Substitutions in a nanobody against an Actinomycetes carrier domain-containing protein

The target is a carrier domain-containing protein from Actinomycetes.

Target sequence: MTAPWDSAFESILRSVLRTLSDAEPLRADLELAAAGLDSMASVELLLMLEETYGVEIPDELLQPVTFATAGSLWQAVSGLPSAEPRA

Starting nanobody sequence: QWQLVESGGGLVQAGGSLRLSCTASGFTFKDFYLGWYRQTAGNEREWVAFIKSDALKLYADSVKGRFTISRDNAKNTVYLQMNSLKPEDTAVYYCAAFAKFRGSLQHWGQGTPVTVSS

Predicted structure:
Amino acid sequence: MTAPWDSAFESILRSVLRTLSDAEPLRADLELAAAGLDSMASVELLLMLEETYGVEIPDELLQPVTFATAGSLWQAVSGLPSAEPRA
Amino acid sequence: QWQLVESGGGLVQAGGSLRLSCTASGFTFKDFYLGWYRQTAGNEREWVAFIKSDALKLYADSVKGRFTISRDNAKNTVYLQMNSLKPEDTAVYYCAAFAKFRGSLQHWGQGTPVTVSS
């Protein structure tokens, strides 16, 4: 099965999910908390996603359900318009 | 040019409270996420608290329930209310600002020392 996300999203998630082994596929239904997403990792993840995709994740989306799985997080991020100020 | 200046540090007895402030000049906090970190001699800085908005605040486990982060964008100021202080909270406290959409662009203050005596 091909992942719904690009390689950048996968790299970001693997960098903050310390208990996810390299041999383990990053599935859309992966529960992020079970894979090691704690409060500090969540801060890092937020910063990396916003920078990489040029989006601002609105507070309304920063809820436990959004961060429940890799798939729910990707769906929230991929649906956001660009928010980075044009240079 | 930008500047972050922390204040409010000092000496306090265990069980006491302090309120740290950090004020920005040369940039506006509304374009930044804010955090507090602390450092003891010879160690790396330790994350303490992070605020995106009034609705999203995160804390290190060691300070949950005792510390509160808040921000006042009109005053370009972030606060750390520290209650029920313990000797292990002794450190130099730094505020940090992380640019929205460019979290790798970071501004750091010079720090304010906090000493909690037993």
């Amino acid at each position: 099965m091909t992942a719904p996300w690009d390689s950048a999203f996968e790299s970001i998630l693997r960098s903050v999910l310390r208990t996810l082994s390299d041999a383990e596929p990053l599935r859309a239904d992966l529960e992020l908390a079970a894979a090691g997403l704690d409060s500090m990792a969540s801060v890092e993840l937020l910063l990396m996603l916003e920078e990489t995709y040029g989006v601002e994740i609105p507070d309304e989306l920063l809820q436990p359900v959004t961060f429940a799985t890799a798939g729910s997080l990707w769906q929230a991020v991929s649906g956001l318009p660009s928010a980075e100020p044009r240079a | 040019q930008w500047q972050l200046v922390e204040s409010g540090g000092g000496l306090v007895q265990a069980g006491g409270s302090l309120r740290l402030s950090c004020t920005a000049s040369g940039f506006t906090f509304k374009d930044f996420y804010l955090g507090w970190y602390r450092q003891t001699a010879g160690n790396e800085r330790e994350w303490v608290a992070f605020i995106k908005s009034d609705a999203l605040k995160l804390y290190a486990d060691s300070v949950k329930g005792r510390f509160t982060i808040s921000r006042d964008n009109a005053k370009n100021t972030v606060y750390l209310q520290m209650n029920s202080l313990k000797p292990e909270d002794t450190a130099v406290y730094y505020c940090a600002a992380f640019a929205k959409f460019r979290g790798s662009l970071q501004h750091w203050g010079q720090g304010t020392p906090v000493t909690v005596s037993s």

Every structure and every change in binding described here is computed, not measured.

1. Benchmarked against the starting design, the F50K+L58W variant ranks far lower for predicted binding. In the binder's CDR2, F50 rests against the target's helical residues V43 and L46, while binder L58 only grazes target S39 and V43. The variant cannot be placed reliably, so its contacts are unknown. A charged lysine plausibly suits this hydrophobic patch poorly, though the bulky tryptophan may share the blame. The starting design remains the running best.

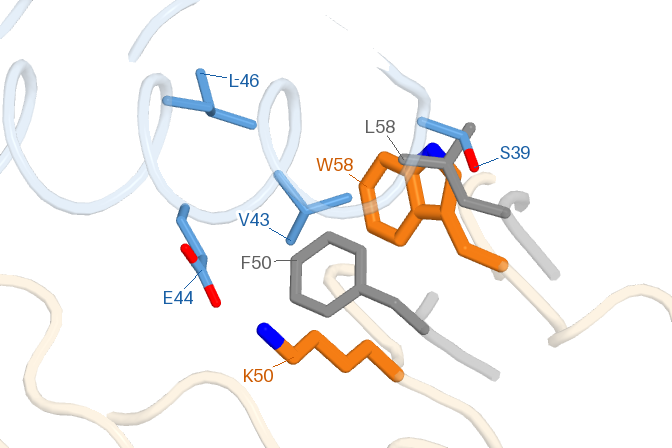
F50K+L58W near target S39, V43 and L46, with old side chains in gray, new ones in orange and target residues in blue. Only one of the repeated predictions is pictured each time, with dashes for its possible hydrogen bonds; the discussion ignores those that don't recur across predictions.

2. Under S53R+S104N, the interface is predicted to become weaker. Both binder serines make hydrogen bonds to acidic target residues: S53 in CDR2 to D59, and S104 in CDR3 to E51, which it also holds through a backbone hydrogen bond. The variant's position is uncertain, but larger side chains may fit these close polar contacts badly. Neither substitution is kept.

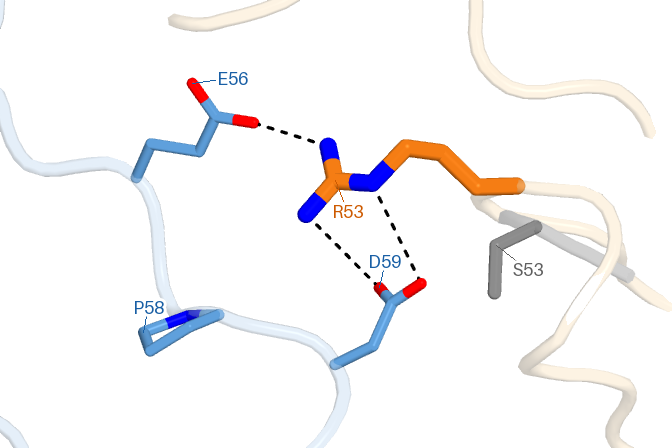
S53R beside target E56, P58 and D59.

3. Scoring of F50Y+R102T places it far below the running best in predicted binding. Tyrosine adds a hydroxyl to the ring that meets target V43 and L46, and threonine replaces a CDR3 arginine lying against target E51. No dependable model of the complex emerges. Burying a hydroxyl or removing a positive charge near a glutamate could each be costly, and the pair is dropped.

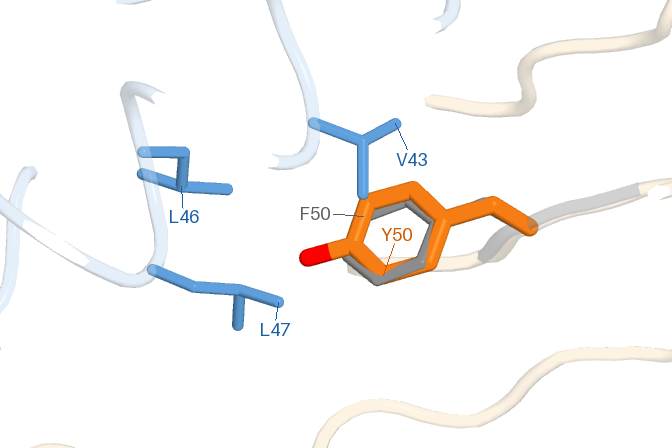
F50Y, overlaid on the earlier design's pose, with target V43, L46 and L47.

4. Compared with the running best, the Y33F+F98R variant ranks much lower for computed binding. Binder Y33 in CDR1 and F98 in CDR3 both contact target L47, and Y33 also touches and hydrogen-bonds to target E50. Phenylalanine lacks the tyrosine hydroxyl, while arginine brings a charge toward a leucine. Either could explain the loss, but the new contacts cannot be established. The variant is set aside.

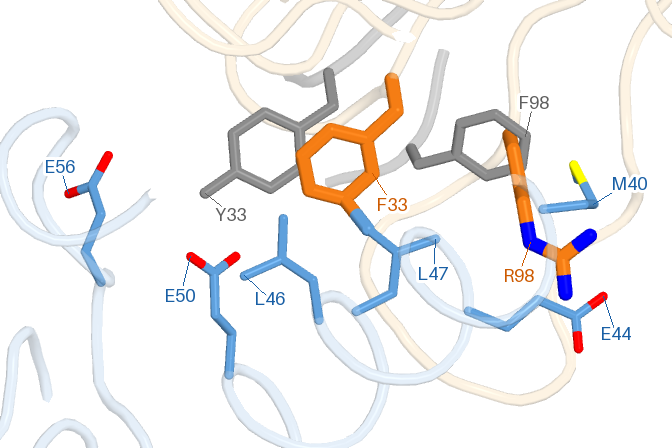
Y33F+F98R with target residues including L46, L47 and E50.

5. With R102G+S104D, the modelled interface becomes weaker. Binder R102 and S104 both engage target E51, so this pair removes a positive charge and adds a negative one near the same carboxylate. Repulsion is a reasonable inference, although the variant has no trustworthy pose to check it against. The running best is unchanged.

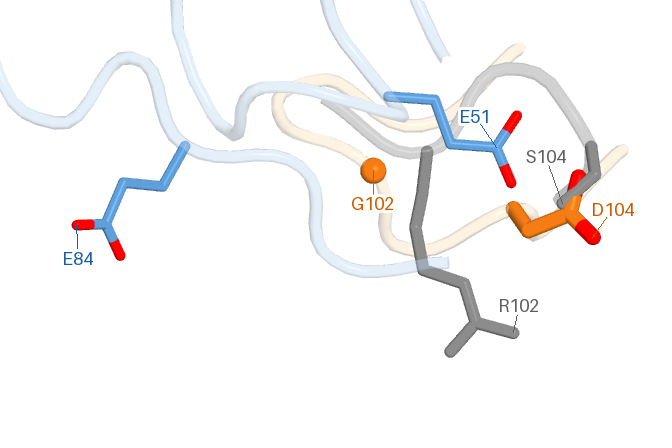
R102G+S104D near target E51 and E84.

6. Scoring of F101Y puts its predicted binding level with the running best. In CDR3, F101 lies against target V55, E56, A83 and E84. Tyrosine keeps all but the E84 contact and adds a hydrogen bond to E56. A new hydrogen bond often gains little when it replaces bonds to water, which may be the case here. The binder keeps F101.

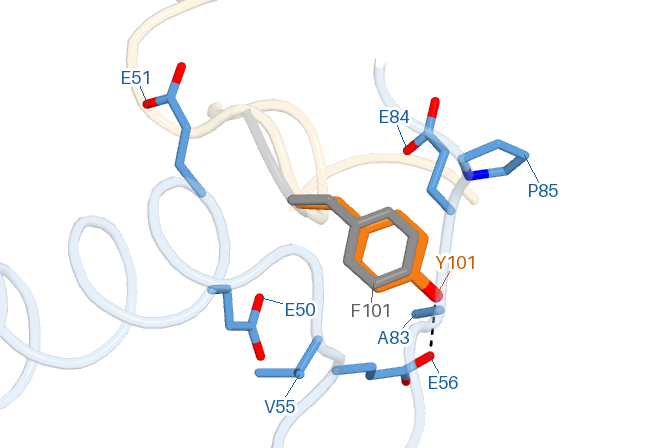
F101Y among target V55, E56, A83 and E84.

7. Benchmarked against the running best, the K52F variant ranks about equally for predicted binding. K52 in CDR2 touches target L46 and L62, hydrogen-bonds to the backbone of I57 and forms a salt bridge with D59. Phenylalanine gives up those polar bonds and meets target V43, L46 and L62 in a shifted pose. Binder Y33 gains target L46 as F50 loses it, and binder S53 trades its bond to D59 for packing and a backbone hydrogen bond at target L62. Gains and losses appear to cancel, and K52 stays.

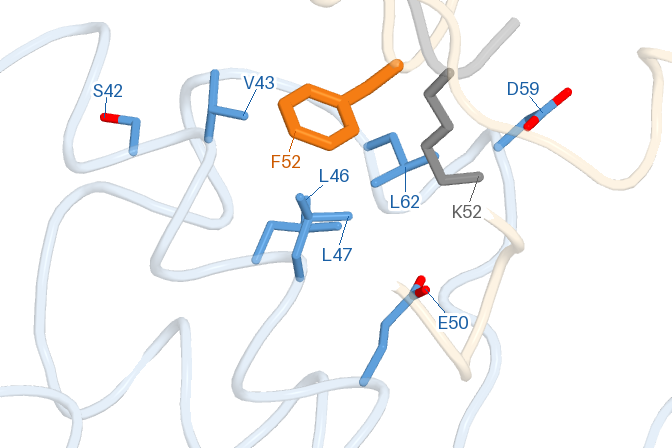
K52F with target V43, L46, D59 and L62.

8. Under L56F, the interface is expected to become stronger. This CDR2 position contacts L62, in a target loop, both before and after the substitution, and neighboring binder A55 now reaches target D59. The broader aromatic side chain probably covers the leucine more fully, and it does so with the nearby polar bonds intact. L56F is carried forward in the new running best.

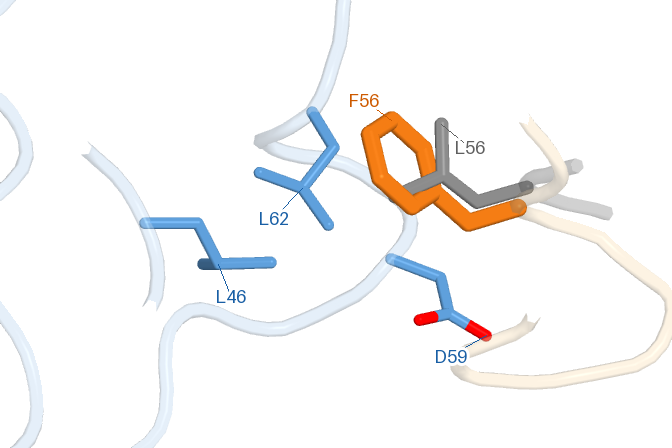
L56F beside target L46, D59 and L62.

9. Scoring of R102Y places it below the running best in modelled binding. The binder's arginine lies along target E51, whereas tyrosine only brushes E51 and E84. Looser contact and the loss of a positive charge beside these acidic residues are likely causes, consistent with the losses in both earlier pairs that replaced this arginine. R102 is retained.

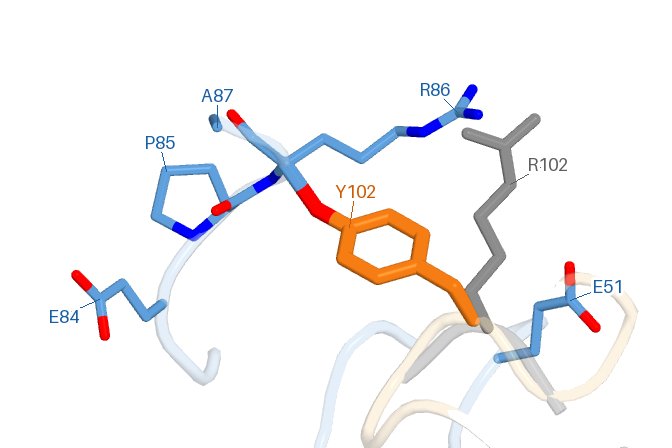
R102Y near target E51, E84 and P85.

10. Tested against the running best that now carries F56, the K52F variant ranks far lower for predicted binding. Here the lysine forms salt bridges with target E56 and D59, bonds to the I57 backbone and touches L62. Phenylalanine meets only target V43 and L46. Binder Y33 gains target L46 and binder F56 gains P64 and F67, but binder F50 loses L46, and S53 and A55 both lose target D59. The lysine's added salt bridge may make it harder to replace than in trial 7, a reminder that a substitution's effect depends on its neighbors. K52 stays.

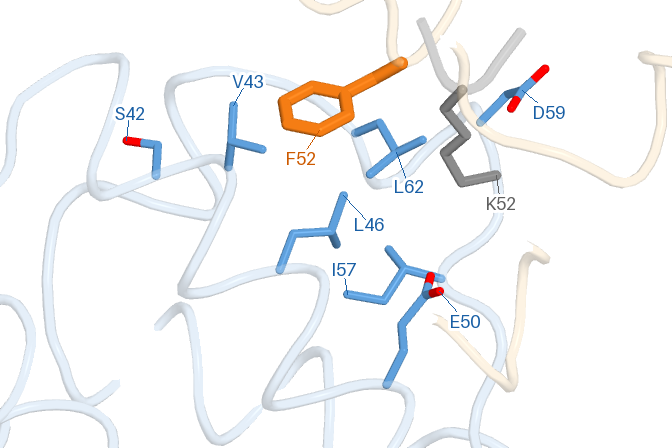
K52F with target V43, L46, I57 and D59.

11. With F50L+F101T, the computed interface becomes much weaker. Two binder rings go at once: F50 from target V43 and L46, and F101 from target V55, E56 and the stretch from A83 to P85. The smaller replacements may leave these surfaces poorly covered, but the complex is too uncertain to show this, and their effects cannot be separated. Both are discarded.

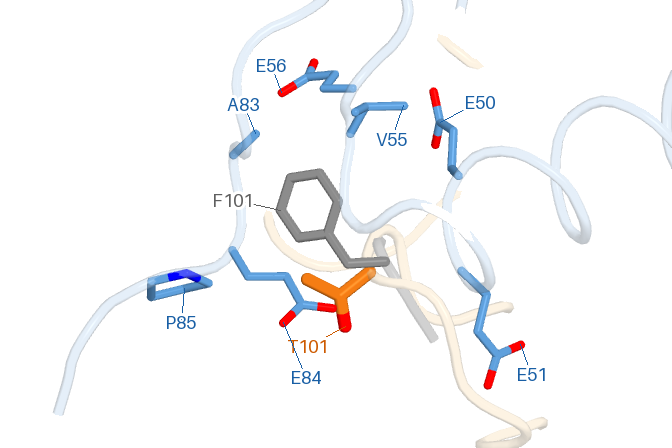
F101T, overlaid on the earlier design's pose, with target V55, E56, A83 and E84.

12. Scoring of A55T leaves it level with the running best in predicted binding. The CDR2 alanine touches target D59, and threonine turns that contact into a hydrogen bond. Since D59 already has polar partners in binder K52 and S53, another may add little. The substitution is not carried forward.

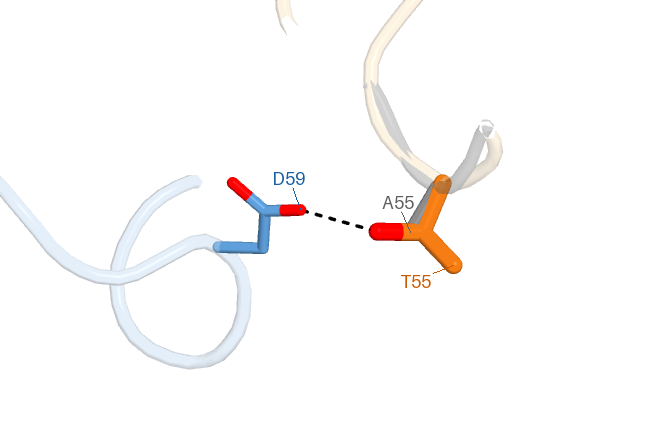
A55T beside target D59.

13. Set against the running best, the S53E variant ranks lower for modelled binding. The serine's hydrogen bond to target D59 disappears, and the new carboxylate sits close to target E56. Binder A55 also loses its contact with D59. Elsewhere, binder K52 gains target L46 and R102 forms a salt bridge with target E84, but these apparently do not offset the lost bond and the like charges. S53 is kept.

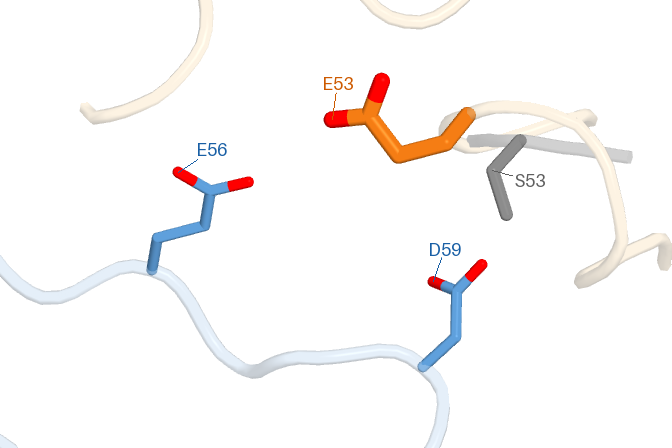
S53E with target E56 and D59.

14. Under F50R+F56N, the interface is predicted to become far weaker. The binder's F50 covers target V43 and L46, and its F56 covers target L62. Putting a charged and a polar side chain in their place probably strips CDR2 of much of its hydrophobic contact, though the variant's placement is unresolved. The running best stands.

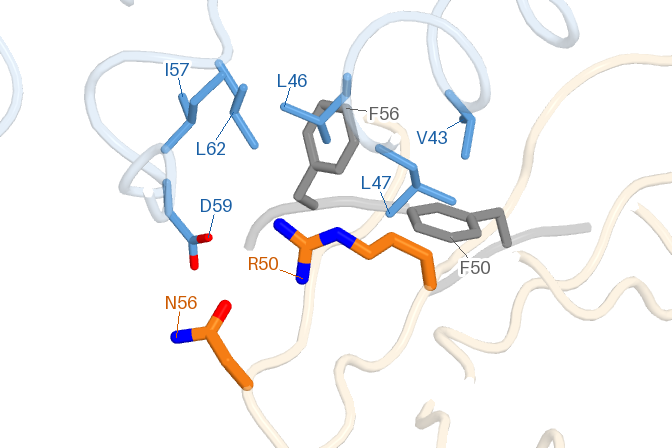
F50R+F56N near target V43, L46 and L62.

15. Scoring of F56W+F101R places it far above the running best in predicted binding. Tryptophan keeps the contact with target L62 and extends to L46. Arginine gives up target A83, E84 and P85 but still lies against V55 and E56, adding a salt bridge to E56 and a backbone hydrogen bond to E50. Binder Y33 also gains target L46, while binder A55 loses D59. Wider hydrophobic coverage and better charge pairing could both contribute, and neither substitution is tested alone. Both enter the new running best.

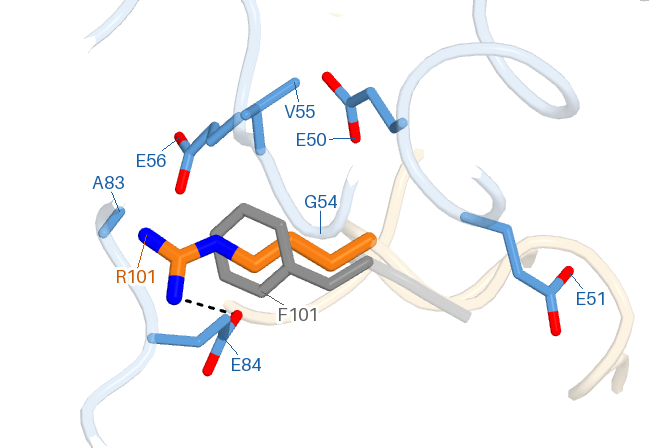
F101R among target E50, V55 and E56.

16. Benchmarked against this running best, the G103F+S104R variant ranks far lower for computed binding. Binder G103 and S104 hold target E51 through backbone hydrogen bonds and the serine hydroxyl. In the variant these bonds vanish, as does the backbone bond from binder R101 to target E50. Phenylalanine instead contacts target L47, M48 and E51, arginine forms a salt bridge with E51, and binder F50 reaches L47. The new contacts look attractive, but the result suggests that close hydrogen bonding by small residues is worth more. The pair is rejected.

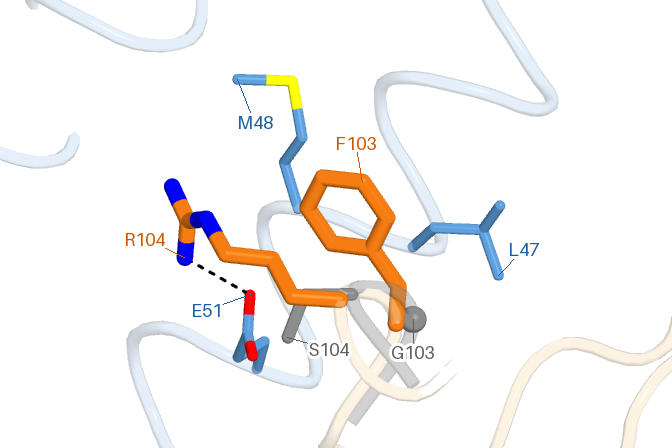
G103F+S104R with target L47, M48 and E51.

17. With F50L+K52Y, the interface is expected to become much weaker. The pose shifts, leaving leucine against target M40 and V43 instead of V43 and L46. Tyrosine contacts target V43, L46 and L62 but lacks the lysine's bonds to I57 and D59. Binder W56 gains target F67, while binder Y33 moves to target V43 and loses both L46 and its hydrogen-bonding partner E50. The new packing seems a poor exchange for these polar anchors, and neither substitution is kept.

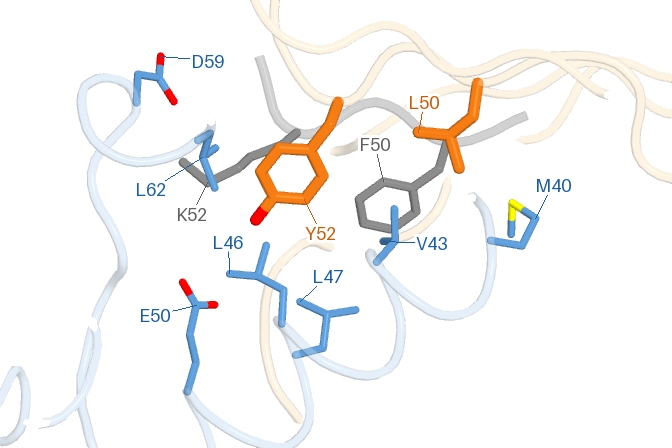
F50L+K52Y with target M40, V43, L46, D59 and L62.

18. Scoring of R101L+R102Y puts it far below the running best in predicted binding. Leucine touches target E50, V55, E56 and A83, but the salt bridge to E56 and the backbone bond to E50 are gone. Binder R102, by now only grazing target E51, becomes a tyrosine against target P85. Binder A55 regains target D59, and framework W47 loses target V43. Removing two positive charges from a loop facing acidic residues probably explains much of the drop. Both arginines stay.

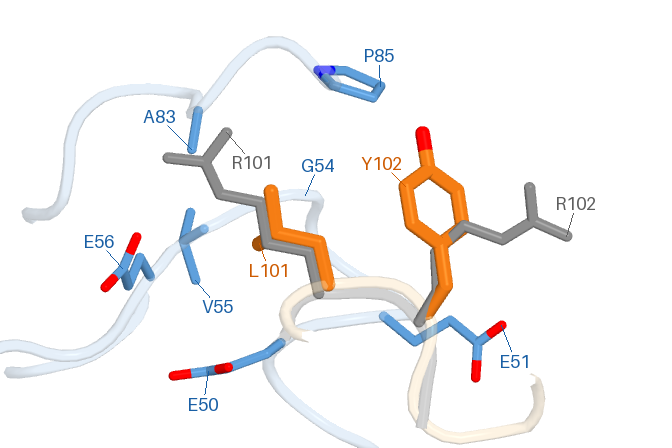
R101L+R102Y near target E50, E51, E56 and P85.

The best design overall comes from trial 15. It differs from the start by L56W+F101R, ranks far above it for predicted binding, and has a confidently modelled interface.

Final nanobody sequence: QWQLVESGGGLVQAGGSLRLSCTASGFTFKDFYLGWYRQTAGNEREWVAFIKSDAWKLYADSVKGRFTISRDNAKNTVYLQMNSLKPEDTAVYYCAAFAKRRGSLQHWGQGTPVTVSS

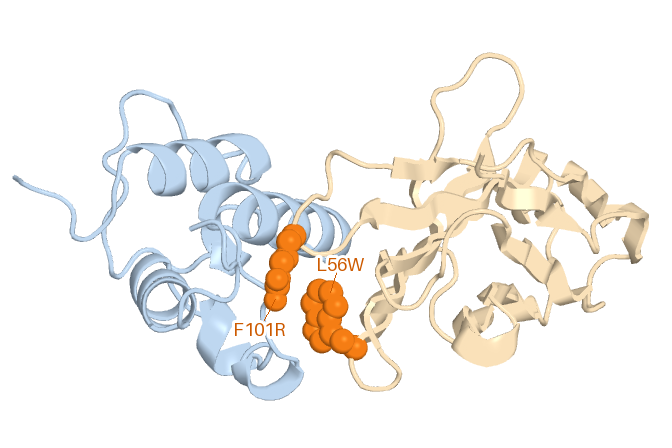
The whole final complex, with the target in pale blue, the binder in pale orange and the L56W+F101R side chains as orange spheres.

The predictions favor a binder that covers this target's hydrophobic surface with aromatic side chains. Binder Y33, W47, F50 and F98 lie over the helical face formed by target M40, V43, L46 and L47, with Y33 also bonding to E50. Binder position 56 favors a large aromatic against target L62: phenylalanine improves on leucine, and tryptophan is part of the best design. Every variant that replaces F50 fares far worse, although each also carries a second substitution.

Around that surface, the predictions favor positive charges and hydrogen-bond donors facing the target's acidic residues. Binder K52 and S53 pair with target D59, and binder K100 and R101 with target E56, while arginine outperforms tyrosine at binder position 102. Small residues at binder positions 103 and 104 appear to keep CDR3 close enough to hydrogen-bond to target E51.

The changes to avoid are acidic side chains near those carboxylates, charged or polar replacements for the rings over the hydrophobic patch, and bulk at binder positions 103 and 104. An extra contact or hydrogen bond does not by itself improve predicted binding, especially when it displaces existing polar anchors.